Engineer: The target is an antirestriction protein from Enterobacteriaceae: MLDIKTISVREVSHSKRTCFYPAAFSGAFILGETMILNFMRNHSDNYDGGRWKYFSCTNGAFFSAPENETYRLSLPNYFQESVSGKVAGIIAMIYALSNLSGVADDKGFHNLTEYLVHKYNLLWQYVNTLSSEEYGQIKRACD

The starting binder is a nanobody: QVQLQESGGGLVQPGGSLRLSCAASGTSFRGYDVGWYRQAPGKERELVASIWGRRKKHYAESVEGRFTISRDNVKNTLYLQMNSLKPEDTAMYYCRDYVWGSWGQGTQVTVSS

The predicted pose of the binder on its target:
């Protein structure tokens, strides 16, 4: 039996929410937050704004989640499923980290690229601890 | 934000080929996920091809093996190479940037003898 390293998740307090995206995306945080919000606007037909929750993982990963229980996602890889707000937020964060690291690399921002790739890898470590259903949804959405 | 302009459409015989282009201005496509959609009269807009998820390429079943999506980061241009065209491919074709949610104005492809 393989021991799975435990990664705990904590909701970021309301008073610290302005620091969330800078911690998640470093210097790319304005574009990173934009990518997260536009991901939901572009890909979920039942997303109409609303509140977000913000989460910090003990391994150093971050993700946010839109507040509703479920969202329908239709993605450009033909993924079409209803997912929880948590799963939607994780998919959006993976998308943002992946695209931002590509942009940073193309611009020659090597320290920023390394930071974003590291956060991407940490988030996938957390994803690997999720239920088979959640993991499967995230893998299929990000394929 | 980004502005998108499609070109390269036209009238072509069945079996023919066309190459669509989508030029971006305002900001670079570089590093962004992008896609091509089409809309035939009276039908919903459908995804034809995309570069999505670690720059992987995805295609609708109806075009797989015939269409190829590609990107030239130097020219800041997205392409759709369309081979073995069929009358069913007749539609207005649009490119989309998934970061800003921008659409181009479209370019018409008509496959008819």
């Amino acid at each position: 039996m393989l021991d799975i390293k435990t990664i705990s998740v904590r909701e970021v307090s309301h008073s610290k929410r302005t620091c969330f995206y800078p911690a998640a995306f470093s210097g790319a945080f304005i574009l990173g937050e934009t990518m997260i919000l536009n991901f939901m606007r572009n890909h979920s037909d039942n997303y109409d704004g609303g509140r977000w929750k913000y989460f910090s993982c003990t391994n150093g990963a971050f993700f946010s989640a839109p507040e509703n229980e479920t969202y329908r996602l239709s993605l450009p890889n033909y993924f079409q499923e209803s997912v929880s707000g948590k799963v939607a937020g994780i998919i959006a964060m993976i998308y943002a980290l992946s695209n931002l690291s590509g942009v940073a690399d193309d611009k020659g921002f090597h320290n920023l690229t390394e930071y974003l790739v590291h956060k991407y890898n940490l988030l996938w470590q957390y994803v690997n601890t999720l239920s088979s259903e959640e993991y499967g949804q995230i893998k299929r959405a990000c394929d | 934000q980004v502005q998108l302009q499609e070109s390269g459409g036209g009238l072509v015989q069945p079996g023919g080929s066309l190459r669509l282009s989508c030029a971006a201005s305002g900001t670079s496509f570089r590093g962004y996920d992008v896609g091509w959609y089409r809309q035939a009269p009276g039908k919903e807009r459908e995804l034809v091809a995309s570069i999505w998820g670690r720059r992987k390429k995805h295609y609708a079943e109806s075009v797989e093996g015939r269409f190829t999506i590609s990107r030239d980061n130097v020219k800041n241009t997205l392409y759709l190479q369309m081979n073995s065209l069929k009358p069913e491919d007749t539609a207005m074709y649009y490119c989309r940037d998934y970061v800003w949610g921008s659409w181009g104005q479209g370019t018409q492809v008509t496959v008819s003898s």

How does it sit, numbering each chain sequentially?

Analyst: Every structure and outcome here is a model's prediction, unverified by measurement. The binder's CDR2 residue Trp52 nestles among target Phe39, His43, Leu75, Pro76, Asn77 and Tyr95. Its CDR1 faces the helix bearing Asn99 and Val103, its CDR3 lies along the one bearing Asn38 and Asn42, and its framework meets Tyr78.

Engineer: Take that as the template. True or false: with Phe29 to Tyr and Tyr32 to Phe, it no longer binds as well.

Analyst: False; predicted binding improves, and this becomes the template. Within CDR1, position 29 makes no lasting contact either way, and ring 32 still rests on target Val103. Shedding a hydroxyl may suit that nonpolar neighbour, but the contacts show no clear cause, and binder Asp33 even loses its packing against target Tyr95.

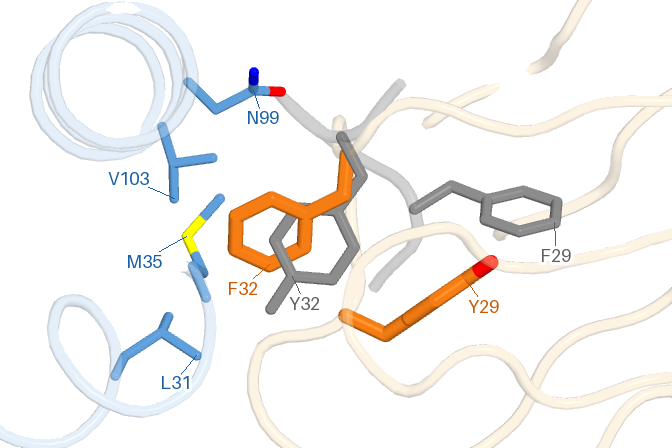
Phe29 to Tyr and Tyr32 to Phe near target Met35 and Val103, with old side chains gray, new ones orange and target residues blue. Only one of the repeated predictions is pictured each time, with dashes for its possible hydrogen bonds; some don't hold up in repeat predictions, and the text doesn't count them.

Engineer: What consequence do Tyr98 to Leu and Trp100 to Asn have?

Analyst: Essentially none for predicted binding, so the template stays. In CDR3, Leu98 keeps target Pro76 but loses His43 and a backbone hydrogen bond to Asn42. Asn100 leaves target Leu31 and only grazes Asn38 and Asn42. Apparently neither aromatic ring is indispensable.

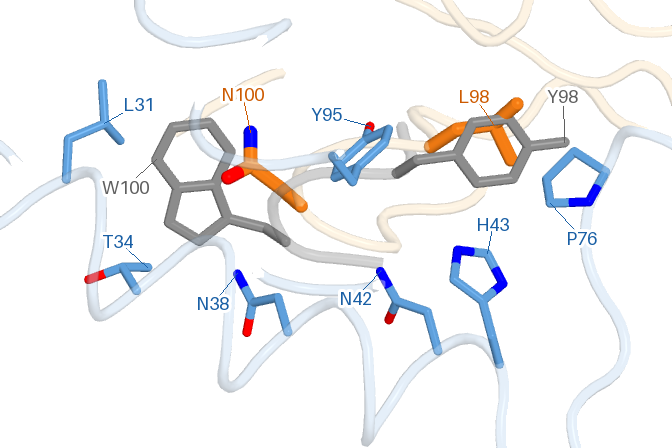
Tyr98 to Leu and Trp100 to Asn near target Leu31, His43 and Pro76.

Engineer: Would swapping in Arg54 to Glu and Arg55 to Lys be an upgrade?

Analyst: No, the model calls it a wash, and neither is kept. Glu54 hydrogen-bonds to target Tyr120 as the arginine does, while Lys55 gives up only glancing contact with Gly102 and Asp106. Positive charge at this CDR2 position 54 seems to matter little.

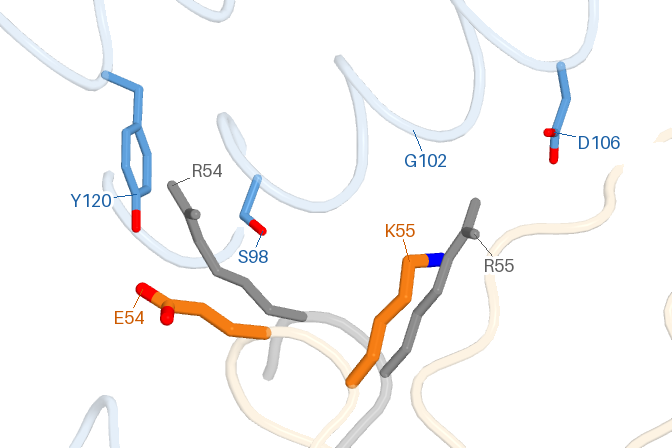
Arg54 to Glu and Arg55 to Lys near target Asp106 and Tyr120.

Engineer: True or false: Ser50 to Ile with Tyr59 to Leu binds less well than the template.

Analyst: True, far less well by prediction, so both are dropped. The model finds no reliable placement. In the template, CDR2's Ser50 hydrogen-bonds to the backbone of target Pro76, and Tyr59 brushes Tyr78. Isoleucine is bulkier and has no hydroxyl, a plausible cause, though either mutation could be responsible.

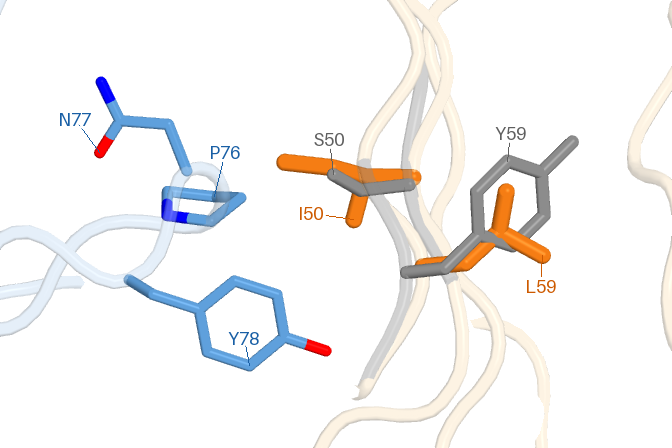
Ser50 to Ile and Tyr59 to Leu, laid onto the earlier pose beside target Pro76 and Tyr78.

Engineer: What do Tyr98 to Ile and Gly101 to Lys do to binding?

Analyst: It is predicted to become much weaker, with no dependable pose, and the template stands. The template's Tyr98 meets target Asn42, His43 and Pro76, while Gly101 skims Asn42. Leucine passes at 98, so isoleucine's early branching or the loss of a flexible glycine may be distorting CDR3.

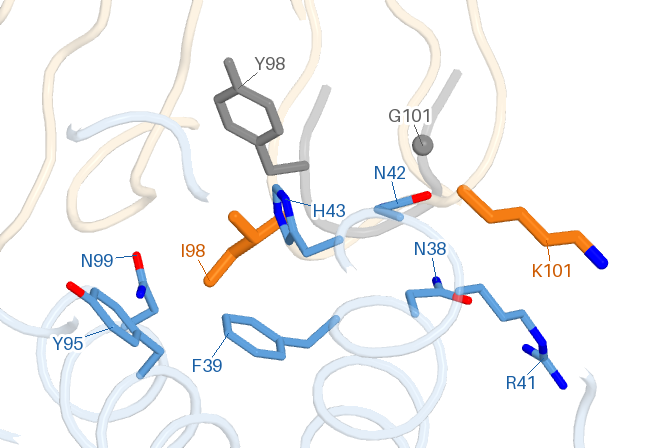
Tyr98 to Ile and Gly101 to Lys near target Asn42 and His43.

Engineer: Suppose this step brings Asp33 to Met and Lys56 to Tyr. An upgrade?

Analyst: No, a steep predicted downgrade without a trustworthy pose, so neither stays. Tyrosine cannot reproduce Lys56's salt bridge to target Asp143, and methionine removes a short polar group beside Tyr95 and Asn99. Either loss could matter.

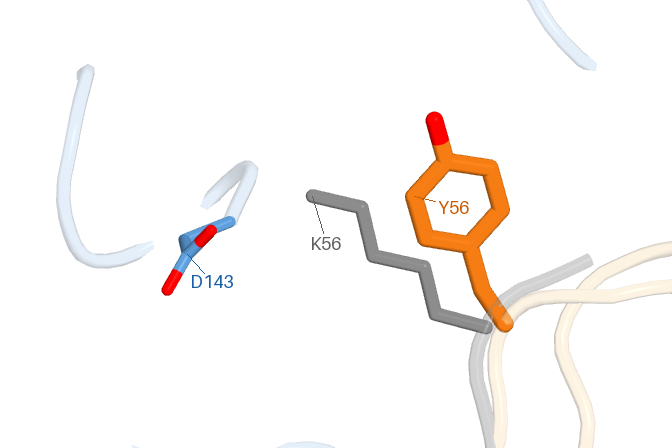
Lys56 to Tyr, laid onto the earlier pose beside target Asp143.

Engineer: True or false: Trp52 to Thr with Arg96 to Met weakens binding.

Analyst: True; expected binding falls sharply, no convincing pose emerges, and both are discarded. Threonine is probably too small to span target Phe39, His43, Pro76 and Tyr95 as tryptophan does. CDR3's Arg96, which rests on target Asn42, may share the blame.

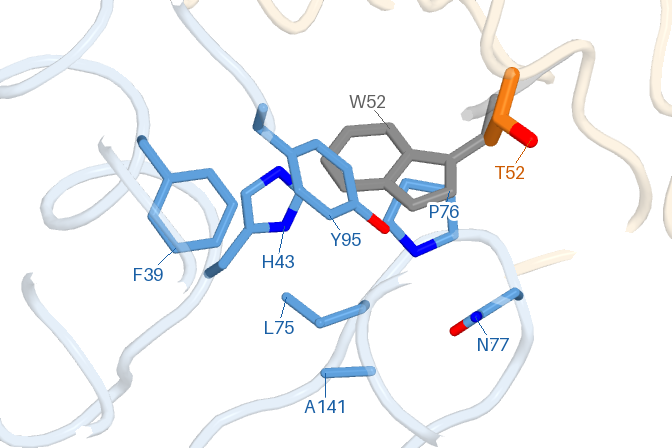
Trp52 to Thr amid target Phe39, His43, Pro76 and Tyr95.

Engineer: What follows from Arg54 to Tyr and Lys57 to Leu?

Analyst: Predicted binding strengthens, giving a new template. Position 54 leaves target Tyr120, lays its ring on Asn99 and Gly102, and hydrogen-bonds to Asp106 and the Gly102 backbone. Glycine leaves room on a helix for a flat ring, which may explain the gain. Position 57 makes no stable contact either way, but its share is not isolated.

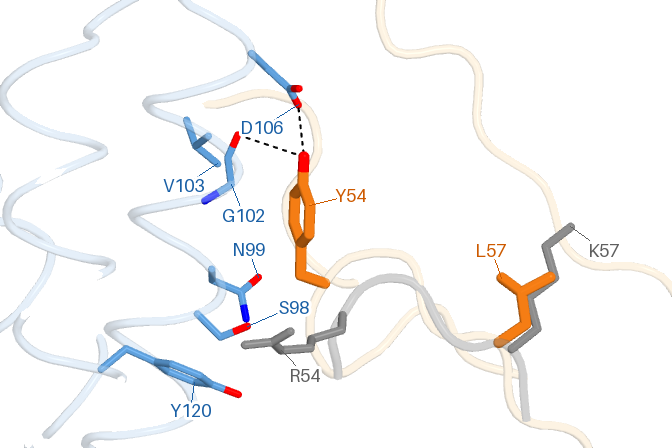
Arg54 to Tyr and Lys57 to Leu near target Asn99, Gly102 and Asp106.

Engineer: Would Asp33 to Glu and Trp100 to Tyr be an upgrade?

Analyst: No, a large computed downgrade, and the template holds. Glu33 still hydrogen-bonds to target Asn99 but loses Tyr95, and binder Phe32 comes off target Met35. Either ring at 100 touches target Thr34. The longer acid may be nudging CDR1 out of place.

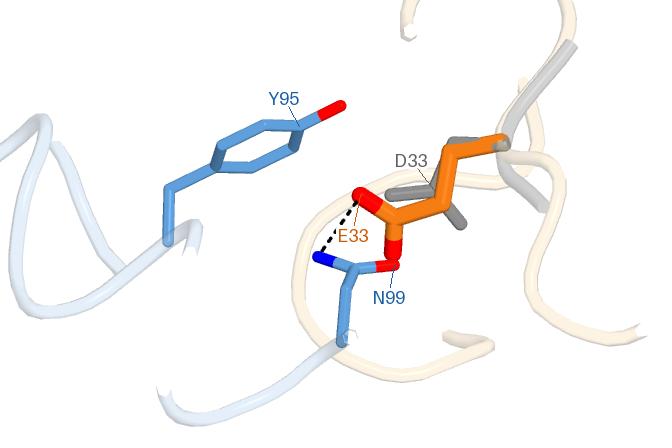
Asp33 to Glu beside target Tyr95 and Asn99.

Engineer: True or false: with Arg30 to Leu and Gly53 to Asn, the binder falls behind the template.

Analyst: False; it is predicted to bind better and becomes the template. Where Gly53 only skims the target, Asn53 fits against Ser98 and Cys142, hydrogen-bonding to the serine and the cysteine's backbone. Binder Trp52 also gains a hydrogen bond to target Ala141's backbone. Leu30 loses just a faint touch on target Val103, so the amide filling a polar gap is the likelier cause.

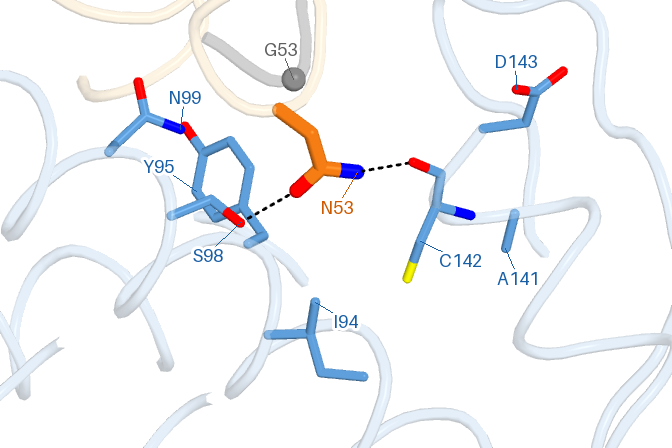
Gly53 to Asn between target Ser98 and Cys142.

Engineer: What consequence do Asp33 to Tyr and Asn53 to Ser have?

Analyst: Modelled binding becomes far weaker, so neither is kept. Tyr33 trades its hydrogen bonds with target Asn99 for one with Ser98, while Ser53 loses Ser98 and keeps only the Cys142 backbone bond. Binder Phe32 leaves target Leu31 and Met35, suggesting that the bulkier neighbour displaces it.

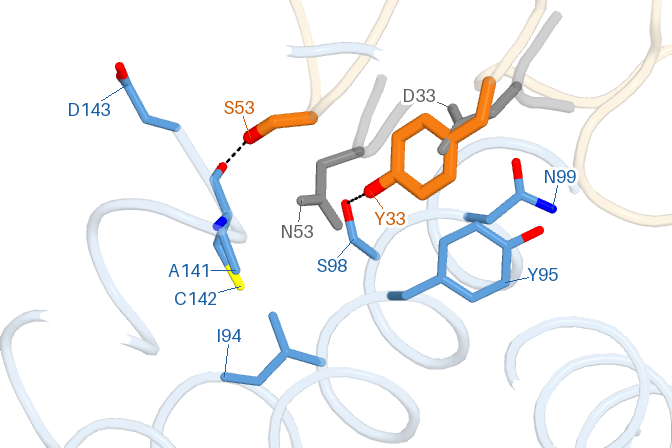
Asp33 to Tyr and Asn53 to Ser near target Ser98, Asn99 and Cys142.

Engineer: Suppose Phe32 to Leu and Tyr98 to Ser go in. An upgrade?

Analyst: No, a predicted downgrade, and the template remains. Leu32 keeps target Met35, Asn99 and Val103 but no longer reaches Leu31. Ser98 retains the backbone bond to target Asn42 but loses His43 and Pro76. Both smaller side chains cover less surface, which probably accounts for it.

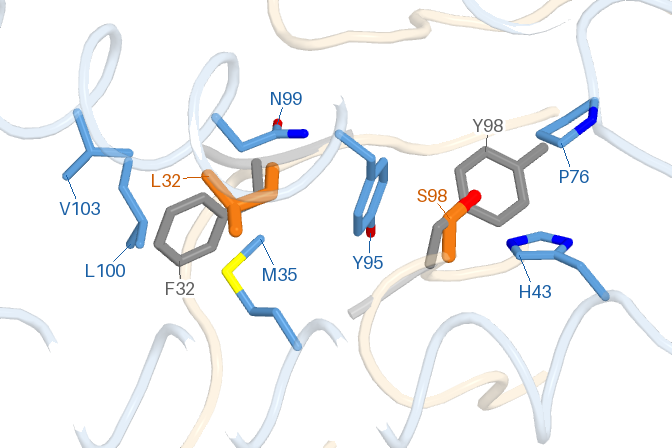
Phe32 to Leu and Tyr98 to Ser near target Met35, His43 and Pro76.

Engineer: True or false: Gly31 to Ser with Phe32 to Tyr binds less well.

Analyst: True, much less well in the model, so both are dropped. Tyr32 keeps target Val103 and hydrogen-bonds to Asp106, but abandons Leu31, Met35 and Asn99. Its hydroxyl may draw the ring off that largely nonpolar patch. Ser31 loses glycine's light touch on target Val103 and could also strain the loop.

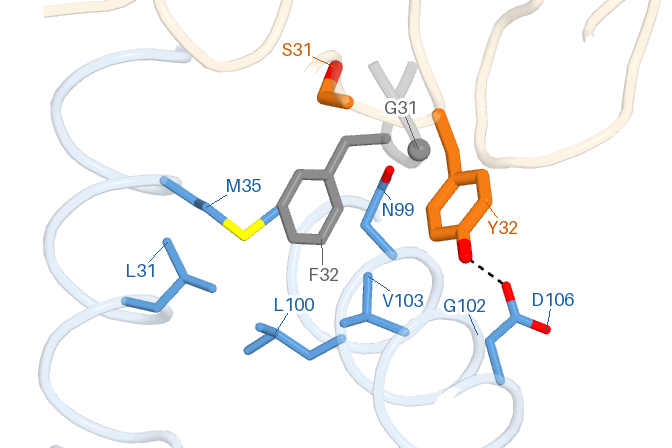
Gly31 to Ser and Phe32 to Tyr near target Met35, Val103 and Asp106.

Engineer: What do Tyr59 to Arg and Arg96 to Val do?

Analyst: Predicted binding weakens greatly, and the template is unchanged. Arg59 grazes target Tyr78 as tyrosine does, and Val96 loses only a marginal contact with Asn42. The contacts don't explain so large a drop.

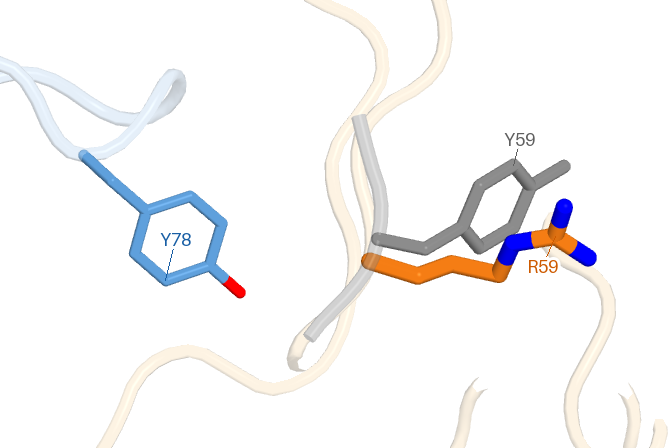
Tyr59 to Arg beside target Tyr78.

Engineer: Would Tyr29 to Arg and Tyr54 to Trp be an upgrade?

Analyst: No, a major predicted downgrade, and neither carries forward. Tyr29 rests on target Val103 in this template, and arginine gives that up. Trp54 still covers the helix but lacks tyrosine's hydrogen bonds to target Gly102 and Asp106, while binder Asp33 loses its bonds to target Asn99. Ring bulk seems no substitute for a well-placed hydroxyl, though Arg29 may contribute.

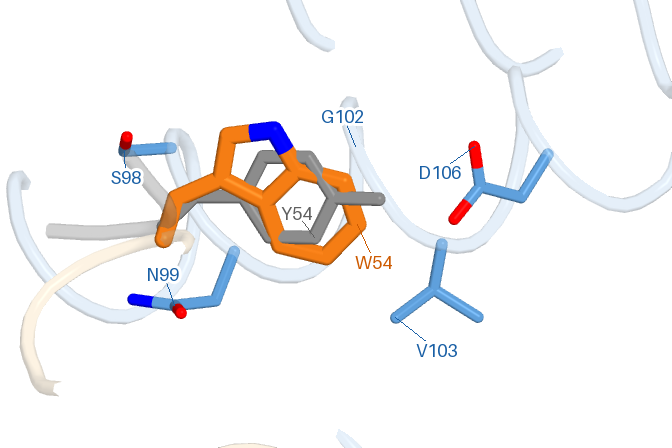
Tyr54 to Trp against target Asn99, Gly102 and Asp106.

Engineer: True or false: Arg96 to Thr with Gly101 to Arg no longer matches the template.

Analyst: True; expected binding is weaker, so neither stays. Arg101 gains contact with target Asn38, Arg41 and Asn42, including a hydrogen bond to Asn42, while Thr96 loses its slight touch there. Binder Ser50 and Asn53 lose their packing on target Pro76 and Ser98, respectively. New contacts at the edge may come at the centre's expense.

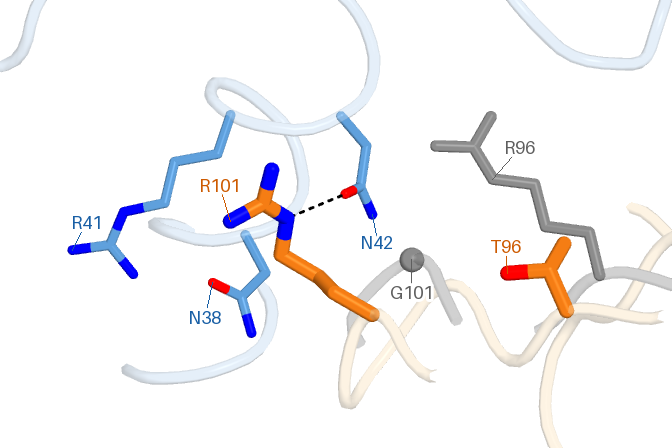
Arg96 to Thr and Gly101 to Arg near target Asn38, Arg41 and Asn42.

Engineer: Which design comes out best overall?

Analyst: The one carrying Phe29 to Tyr, Arg30 to Leu, Tyr32 to Phe, Gly53 to Asn, Arg54 to Tyr and Lys57 to Leu. It has a confidently modelled interface and far better predicted binding than the start.

Its sequence is: QVQLQESGGGLVQPGGSLRLSCAASGTSYLGFDVGWYRQAPGKERELVASIWNYRKLHYAESVEGRFTISRDNVKNTLYLQMNSLKPEDTAMYYCRDYVWGSWGQGTQVTVSS

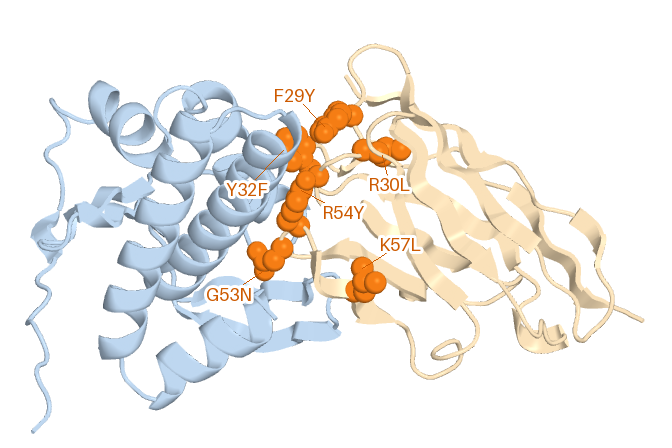
The final complex, target pale blue and binder pale orange, with side chains that differ from the start as orange spheres.

Engineer: What does this target want from a binder?

Analyst: Mutations come in pairs, so individual preferences are inferences. The predictions favor a large aromatic at binder position 52, against target Phe39, His43 and Tyr95, and small, polar Ser50 by the Pro76 backbone. They favor an amide at 53 bridging target Ser98 and Cys142, and tyrosine at 54 reaching Gly102 and Asp106. In CDR1, they favor phenylalanine at 32 on target Leu31, Met35 and Val103, and a short acid at 33 beside Asn99. Binder position 98 accepts tyrosine or leucine against target Pro76.

They disfavor lengthening Asp33, shrinking Trp52, restoring a hydroxyl at 32, and putting long basic side chains at 101. Binder Tyr59 and Arg96 also look best left alone despite their slight contacts, since every variant replacing either is predicted to bind less well.